A tryptophan sits between a glycine and an isoleucine in a loop near the C-terminus of our target, a colicin E5-related ribonuclease from Pseudomonadota. Around it, the site offers further loops, short stretches of strand, and helices bearing lysine and arginine.

Target sequence: MLMPALCAGLTLIAQIQNGIGMPVANVTIDSKITGQLGARGWTQQGVRTVISDGPVGTTFDNRSASKTPDGLPRNDPASVYGSKNGYVVVNNRTGEVVQVSGKNGPGWIPDSRIQWK

The starting binder is a 63-residue miniprotein with two helices joined by a loop: PSELELLEREERRLIRAQKRLQRDFFENHPGVGFGAAQLEFDREFDRLDRRLKRAMARRAALQ

Here is the predicted structure of the unmutated complex.
């Protein structure tokens, strides 16, 4: 039964395209991002909290195959959650947390490639 | 110069270095992603950030 998995993927994409954002239950945080959280001022719950508040911008996940957990490249739209003082980028197709900014970090500037709402 | 002034100068220098690193990275790499350039950016940014956090913590302890 291959239809349910395909339908679930399309449902998530449609929800994000309609501005709803990635449901927190579908968000994944790999070991690399987990290792960055504390240093950049985040907790696991803090990340999920800003995601639950809904998207505040858009960008793109273009990770190469050698940098993804499954060895496959990404070429996907991504949503930005939080604020200019602390944001999280999530791949709209996979639910992967791609980047966490410095949260309230004076040296972190917002990525100029993000299209903010 | 006082230790507080030296720490403030170090913090400003590190903040400027982080901002320059980010500006150069974001202007030269479209999107948010993980390529070789992203890995180098993360390593350098976090190295500067550790020094910045240390300076900020020491300054706070003196106040």
């Amino acid at each position: 039964m291959l239809m349910p998995a395909l339908c679930a993927g399309l449902t998530l994409i449609a929800q994000i395209q309609n501005g709803i954002g990635m449901p927190v239950a579908n968000v994944t945080i790999d070991s690399k991002i987990t290792g960055q959280l504390g240093a950049r001022g985040w907790t696991q719950q803090g990340v999920r909290t800003v995601i639950s508040d809904g998207p505040v911008g858009t960008t793109f996940d273009n990770r190469s195959a050698s940098k993804t957990p499954d060895g496959l490249p990404r070429n996907d739209p991504a949503s930005v959650y939080g604020s200019k003082n602390g944001y999280v980028v999530v791949n709209n197709r996979t639910g992967e947390v791609v980047q966490v900014s410095g949260k309230n970090g004076p040296g972190w500037i917002p990525d100029s490639r993000i299209q903010w709402k | 110069p006082s230790e507080l002034e030296l720490l403030e100068r170090e913090e400003r220098r590190l903040i400027r270095a982080q901002k320059r690193l980010q500006r150069d990275f974001f202007e030269n790499h479209p999107g948010v992603g993980f390529g070789a350039a992203q890995l180098e950016f993360d390593r350098e940014f976090d190295r500067l950030d550790r020094r910045l956090k240390r300076a900020m913590a020491r300054r706070a302890a003196l106040q």

Every structure and every effect on binding described here is predicted by computation rather than measured. Each design modifies the current lead, meaning the best binder so far. We begin with the starting sequence, which the modelling cannot place reliably on the target.

The first design makes the substitution F34D in the binder's loop. Relative to the current lead, it is predicted to make the interaction neither stronger nor weaker. Neither version settles into a dependable position, so there are no contacts to compare, and F34 stays.

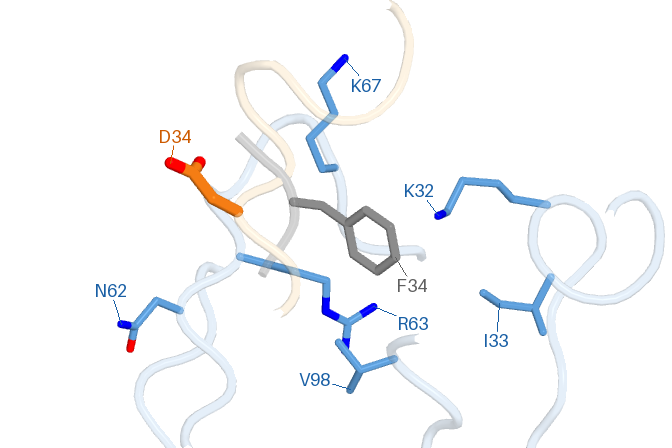
F34D near target K32, N62, R63 and K67, with the old side chain gray, the new one orange and target residues blue. Throughout, dashed lines are the polar contacts of just the one model drawn; a bond that most other predictions lack is treated as absent in the text.

Next come F26Y in the first helix and D42E in the second. Together they appear beneficial to predicted binding, and a well-defined complex emerges. Y26 lies against target I109, D111, S112 and R113, while E42 forms a salt bridge with target K32. A hydroxyl may suit the ring's partly polar surroundings, and glutamate reaches farther than aspartate, but we cannot divide the credit. This design becomes the current lead.

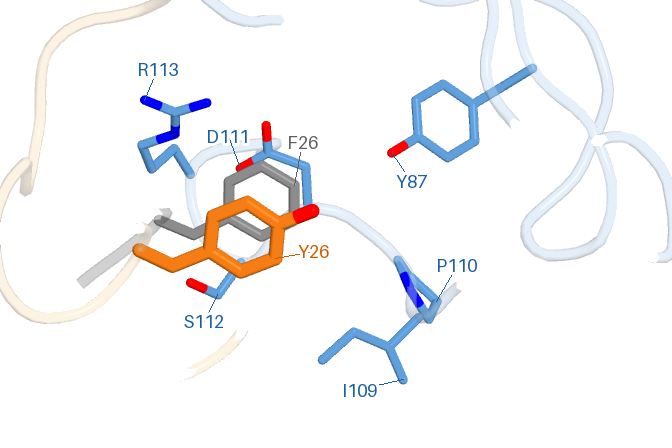
F26Y with target Y87 and the stretch from I109 to R113.

Now take D49V in the second helix. One would expect this variant to bind far more weakly than the current lead. D49 only grazes target A39, yet with valine the binder has no reliable placement. That faint contact does not explain the loss, though valine's β-branched side chain is generally awkward in a helix. We keep D49.

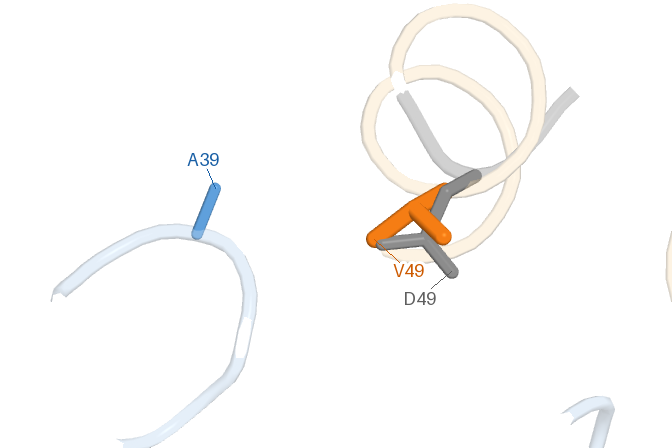
D49V beside target A39.

With Y26W in the first helix and Q38N in the second, the binder is predicted to grip the target far worse. The tyrosine rested on target I109 and D111 through R113, while Q38 merely brushed target K67 and R113. The variant has no trustworthy fit. Tryptophan may be too bulky here, but asparagine is also a poor helix former, and either could be responsible.

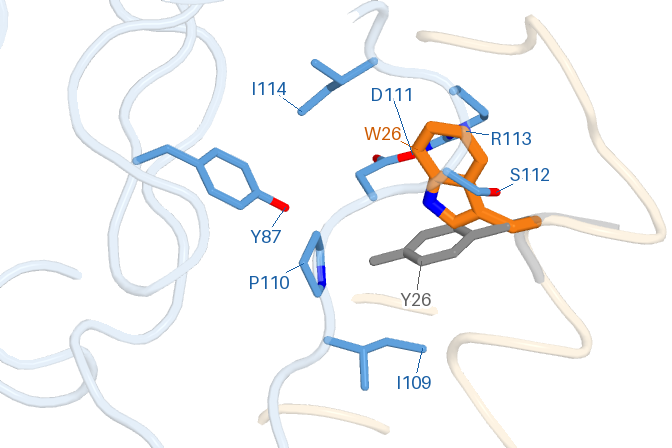
Y26W laid onto the earlier design's pose, with target Y87 and I109 through I114.

The variant combining F34M in the loop with Q38R in the second helix is one to drop, as its computed binding is worse. Methionine skims target N62 just as phenylalanine did. R38, however, brings a positive charge close to target R113, and binder Y26 trades its contact with R113 for one with target P110. Repulsion between the arginines is a plausible cause, although it is not tested alone.

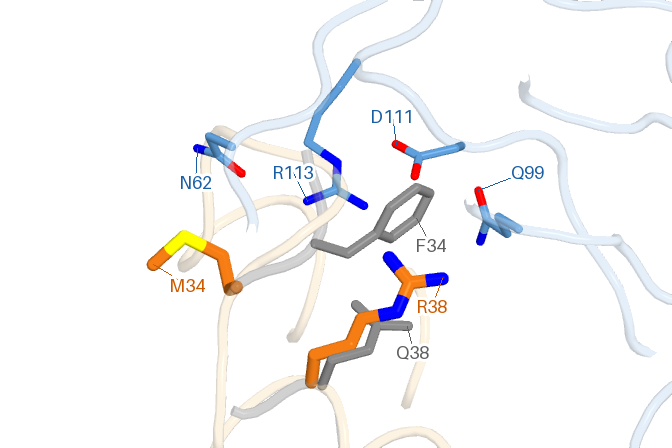
F34M and Q38R, with the old binder laid onto the new pose, near target N62, Q99, D111 and R113.

The next design pairs Y26K with the loop substitution G31A. Relative to the current lead, these weaken the predicted interaction, and the binder's position becomes uncertain. Lysine replaces the ring that lay along target I109 to R113 with a flexible, positive chain. Alanine restricts the backbone where G31 lightly touched R113. Either could matter, and neither is retained.

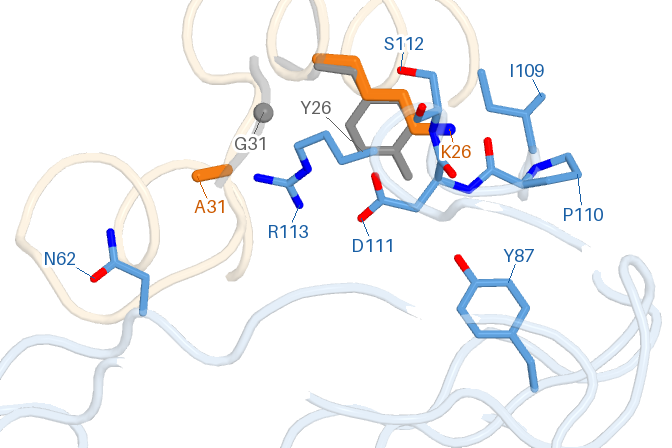
Y26K and G31A laid onto the earlier design's pose, with target N62, Y87 and I109 through R113.

Q22H, in the first helix, appears strongly detrimental to modelled binding. Q22 hydrogen-bonds to the backbone of target G107 and I109 while resting against W108 and I109. With histidine, no dependable complex is found. Backbone groups offer little freedom of approach, so we infer that this spot needs the reach and geometry of glutamine's amide. Being polar is apparently not enough.

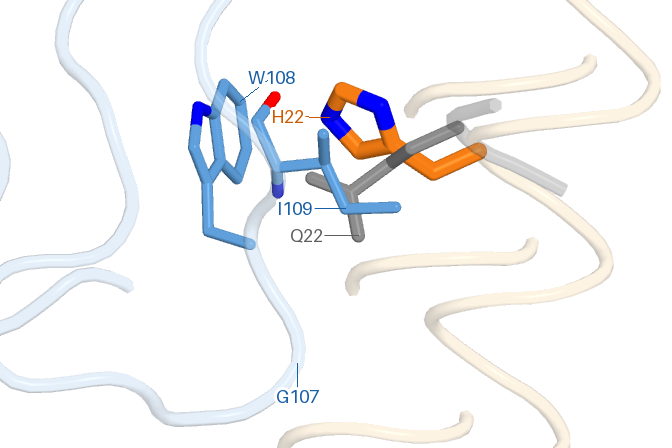
Q22H with target G107, W108 and I109.

Consider Q22I together with F34Y in the loop. One would expect this variant to bind much more weakly than the current lead, and it cannot be placed with confidence. Isoleucine has no side-chain group to bond with the backbone of target G107 and I109, whereas F34 had only a marginal contact with target N62 to lose. This agrees with the histidine result, though F34Y may contribute.

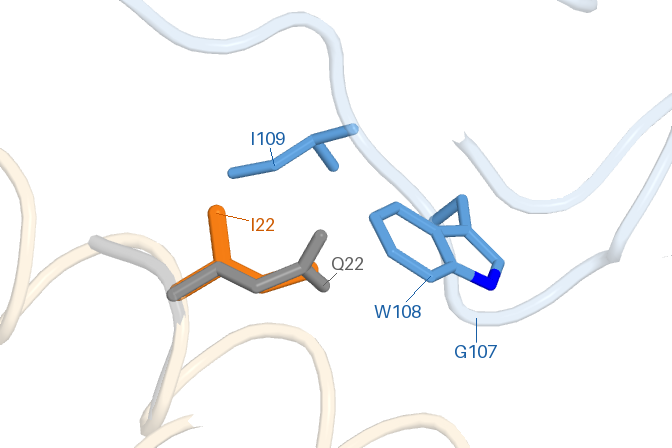
Q22I laid onto the earlier design's pose, with target G107, W108 and I109.

With Y26L and the loop substitution G35D, the modelled grip is worse and the binding position is again unresolved. Leucine lacks the flat ring and hydroxyl that Y26 presented to the target's I109 to R113 stretch. Aspartate adds bulk and charge where G35 just reached target N62. Notice that every replacement of Y26 has come with a second substitution, so the case for tyrosine is suggestive only.

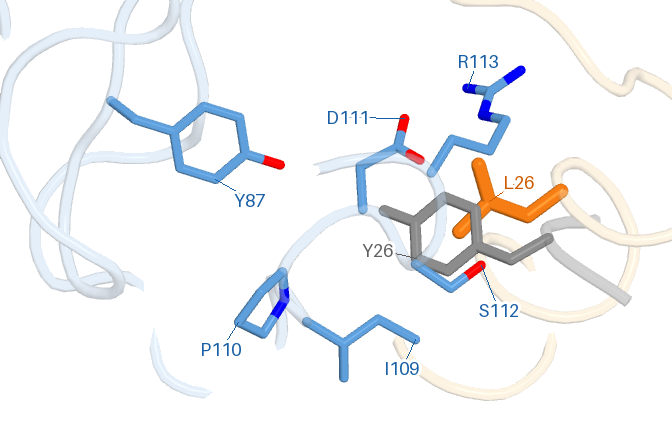
Y26L with target Y87 and I109 through R113.

The V32W variant, altered in the binder's loop, is set aside because it is predicted to bind far worse. V32 makes only glancing contact with target N62 and R113, and tryptophan leaves the binder without a reliable fit. Perhaps the large, rigid indole cannot be accommodated without displacing the loop.

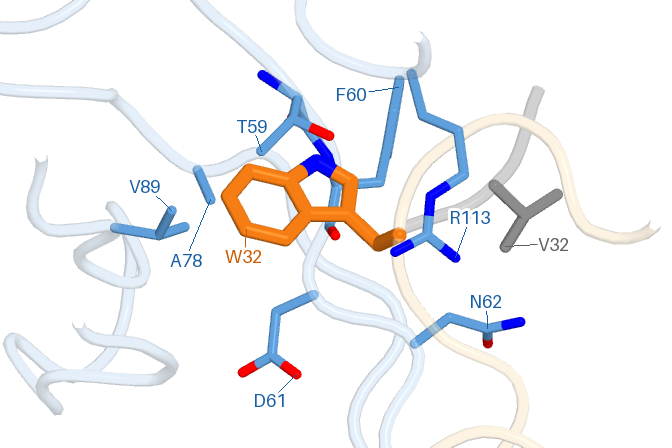
V32W laid onto the earlier design's pose, with target T59 through N62, A78, V89 and R113.

Now consider F45A in the second helix. Relative to the current lead, it makes the predicted interaction far stronger. Phenylalanine lay against target W108, and alanine still does. In addition, binder D49 now rests on W108 and hydrogen-bonds to it, and binder L52 meets target P106. The likely reading is that the phenyl ring held the helix away, and a methyl group lets it settle closer. This design becomes the current lead.

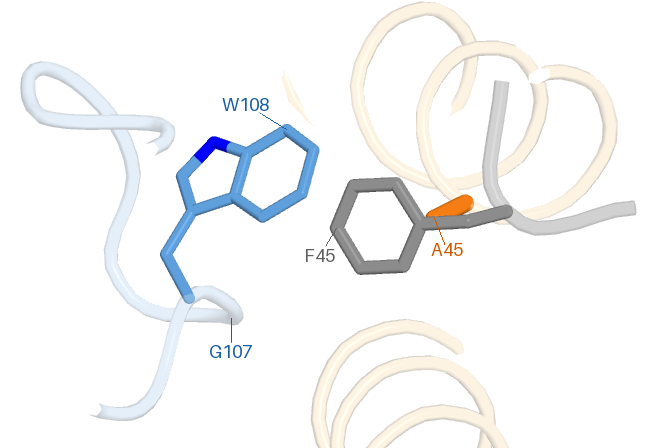
F45A with target G107 and W108.

G35Q, in the loop, appears highly detrimental to predicted binding. In the current lead, G35 lightly touches target S64 and K67, while the glutamine variant has no secure placement. Such slight contacts explain little. Glycine may be needed for its small size or for the backbone angles it permits.

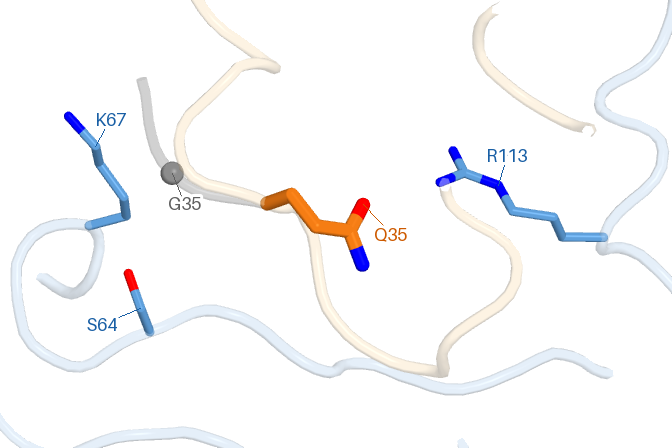
G35Q laid onto the earlier design's pose, with target S64, K67 and R113.

The next design combines K19R in the first helix with E42I in the second. One would expect it to bind far more weakly than the current lead, and no reliable complex results. K19 lay against target G107 and I109. E42 made a salt bridge with target K32 and a hydrogen bond with target Q36, neither of which isoleucine can supply. That loss is the more obvious suspect, but the bulkier arginine is not cleared.

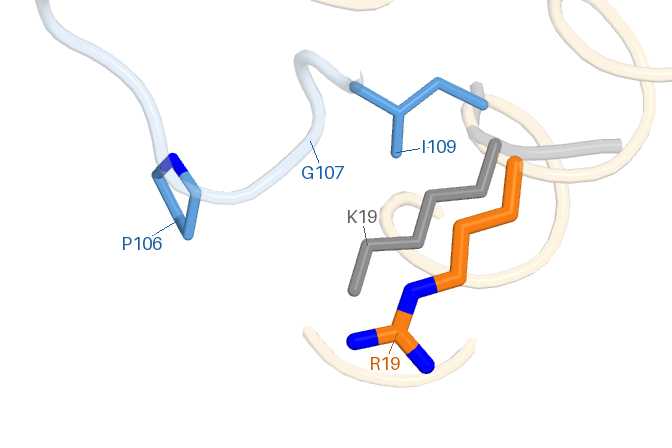
K19R laid onto the earlier design's pose, with target P106, G107 and I109.

With Q18Y in the first helix and G31E in the loop, the binder's computed grip is much worse and its placement uncertain. Q18 rested on target G107, and the backbone of G31 hydrogen-bonded to target R113. Tyrosine may crowd the first contact, or glutamate may reshape the loop behind the second. An acid near an arginine does not guarantee a gain.

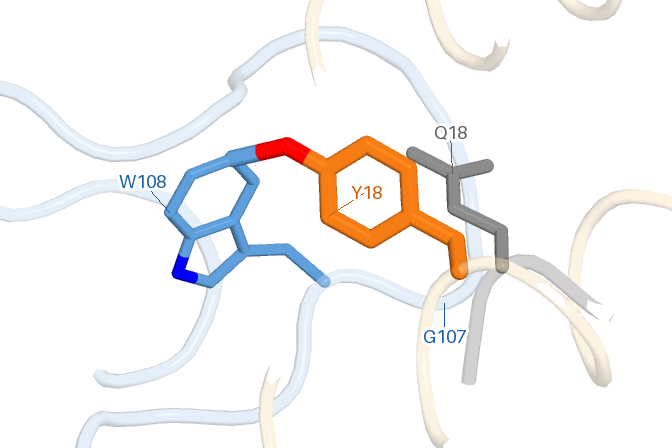
Q18Y with target G107 and W108.

The variant with V32L in the loop and L39D in the second helix is a keeper, with better predicted binding. In the current lead, V32 lies against target T59 and Q99 and makes backbone-to-backbone hydrogen bonds with F60 and N62. L32 instead pairs with the backbone of N62 and R63 and nestles against target V89 and V98. Meanwhile, D39 turns leucine's simple contact with target K67 into a salt bridge.

Leucine plausibly reaches the nonpolar patch without tryptophan's bulk, and aspartate complements the lysine's charge. Their separate contributions are unknown, and both pass into the current lead.

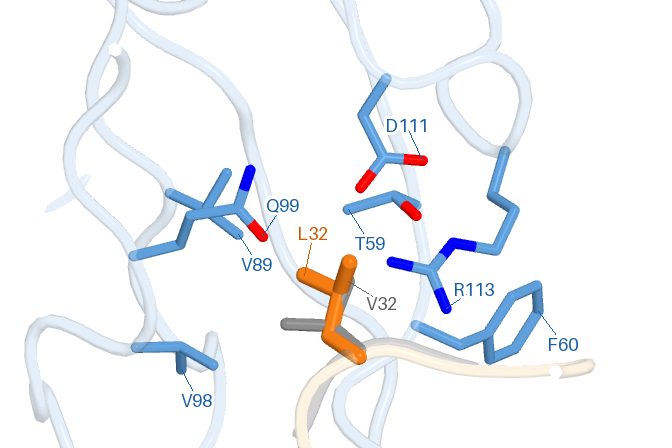
V32L with target T59, F60, V89, V98, Q99, D111 and R113.

Take G35L in the loop. Relative to the current lead, it makes the predicted interaction far weaker. Glycine grazed target S64 and K67, leucine grazes only K67, and binder E42 even gains a salt bridge with target R40. These contacts do not account for the decline. Since aspartate and glutamine also fared poorly here, the former with a second substitution, we infer that the loop prefers glycine.

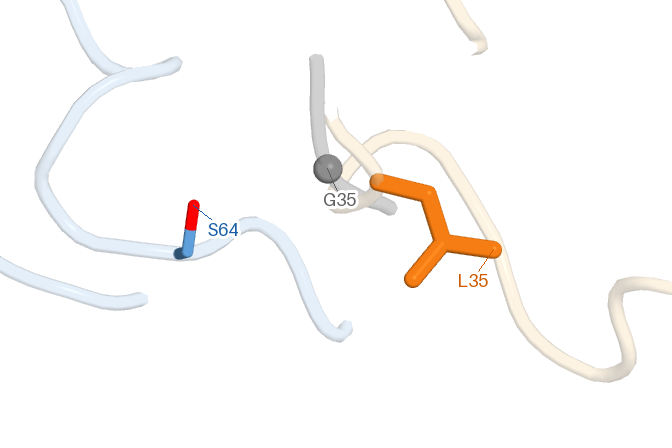
G35L beside target S64.

The best design overall carries F26Y, V32L, L39D, D42E and F45A. It is predicted to bind far better than the starting sequence, with a confidently modelled interface.

Final sequence: PSELELLEREERRLIRAQKRLQRDFYENHPGLGFGAAQDEFEREADRLDRRLKRAMARRAALQ

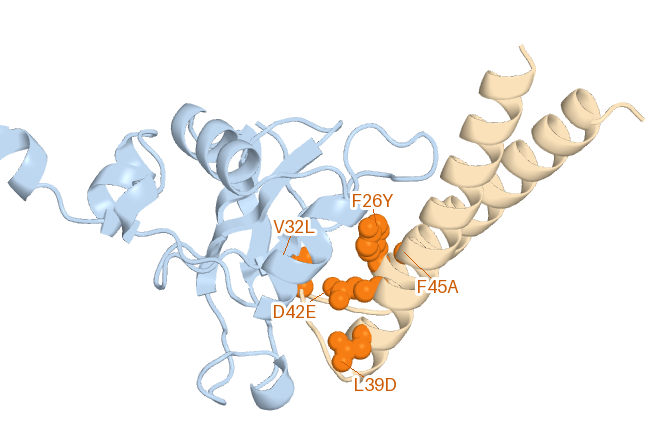
The whole final complex, with the target pale blue, the binder pale orange and the side chains that differ from the start as orange spheres.

What does this target want? The predictions favor a binder whose helices both engage the target loop from P106 to R113. On the first helix, Q22 supplies an amide for the backbone of target G107 and I109, and Y26 lays a hydroxyl-bearing ring along the residues that follow. On the second, a small residue at position 45 appears to let D49 reach target W108. Binder I15, L52 and M56 provide nonpolar contact with target P106, while Q18 and K19 cover G107.

The modelled interface also favors acids opposite the target's basic helical residues: binder D39 for K67, E42 for K32 and D46 for R40. The binder's loop works largely through its backbone, with H29 and G31 bonding to target R113 and L32 to N62 and R63. A medium-sized aliphatic side chain at binder position 32 suits target V89 and V98.

The predictions argue against large aromatics at binder positions 32 and 45, against giving up Q22 or D49, and against adding a side chain at G35. More tentatively, since the evidence comes from paired substitutions, they favor keeping Y26, G31 and E42 and avoiding a positive charge at position 38, near target R113.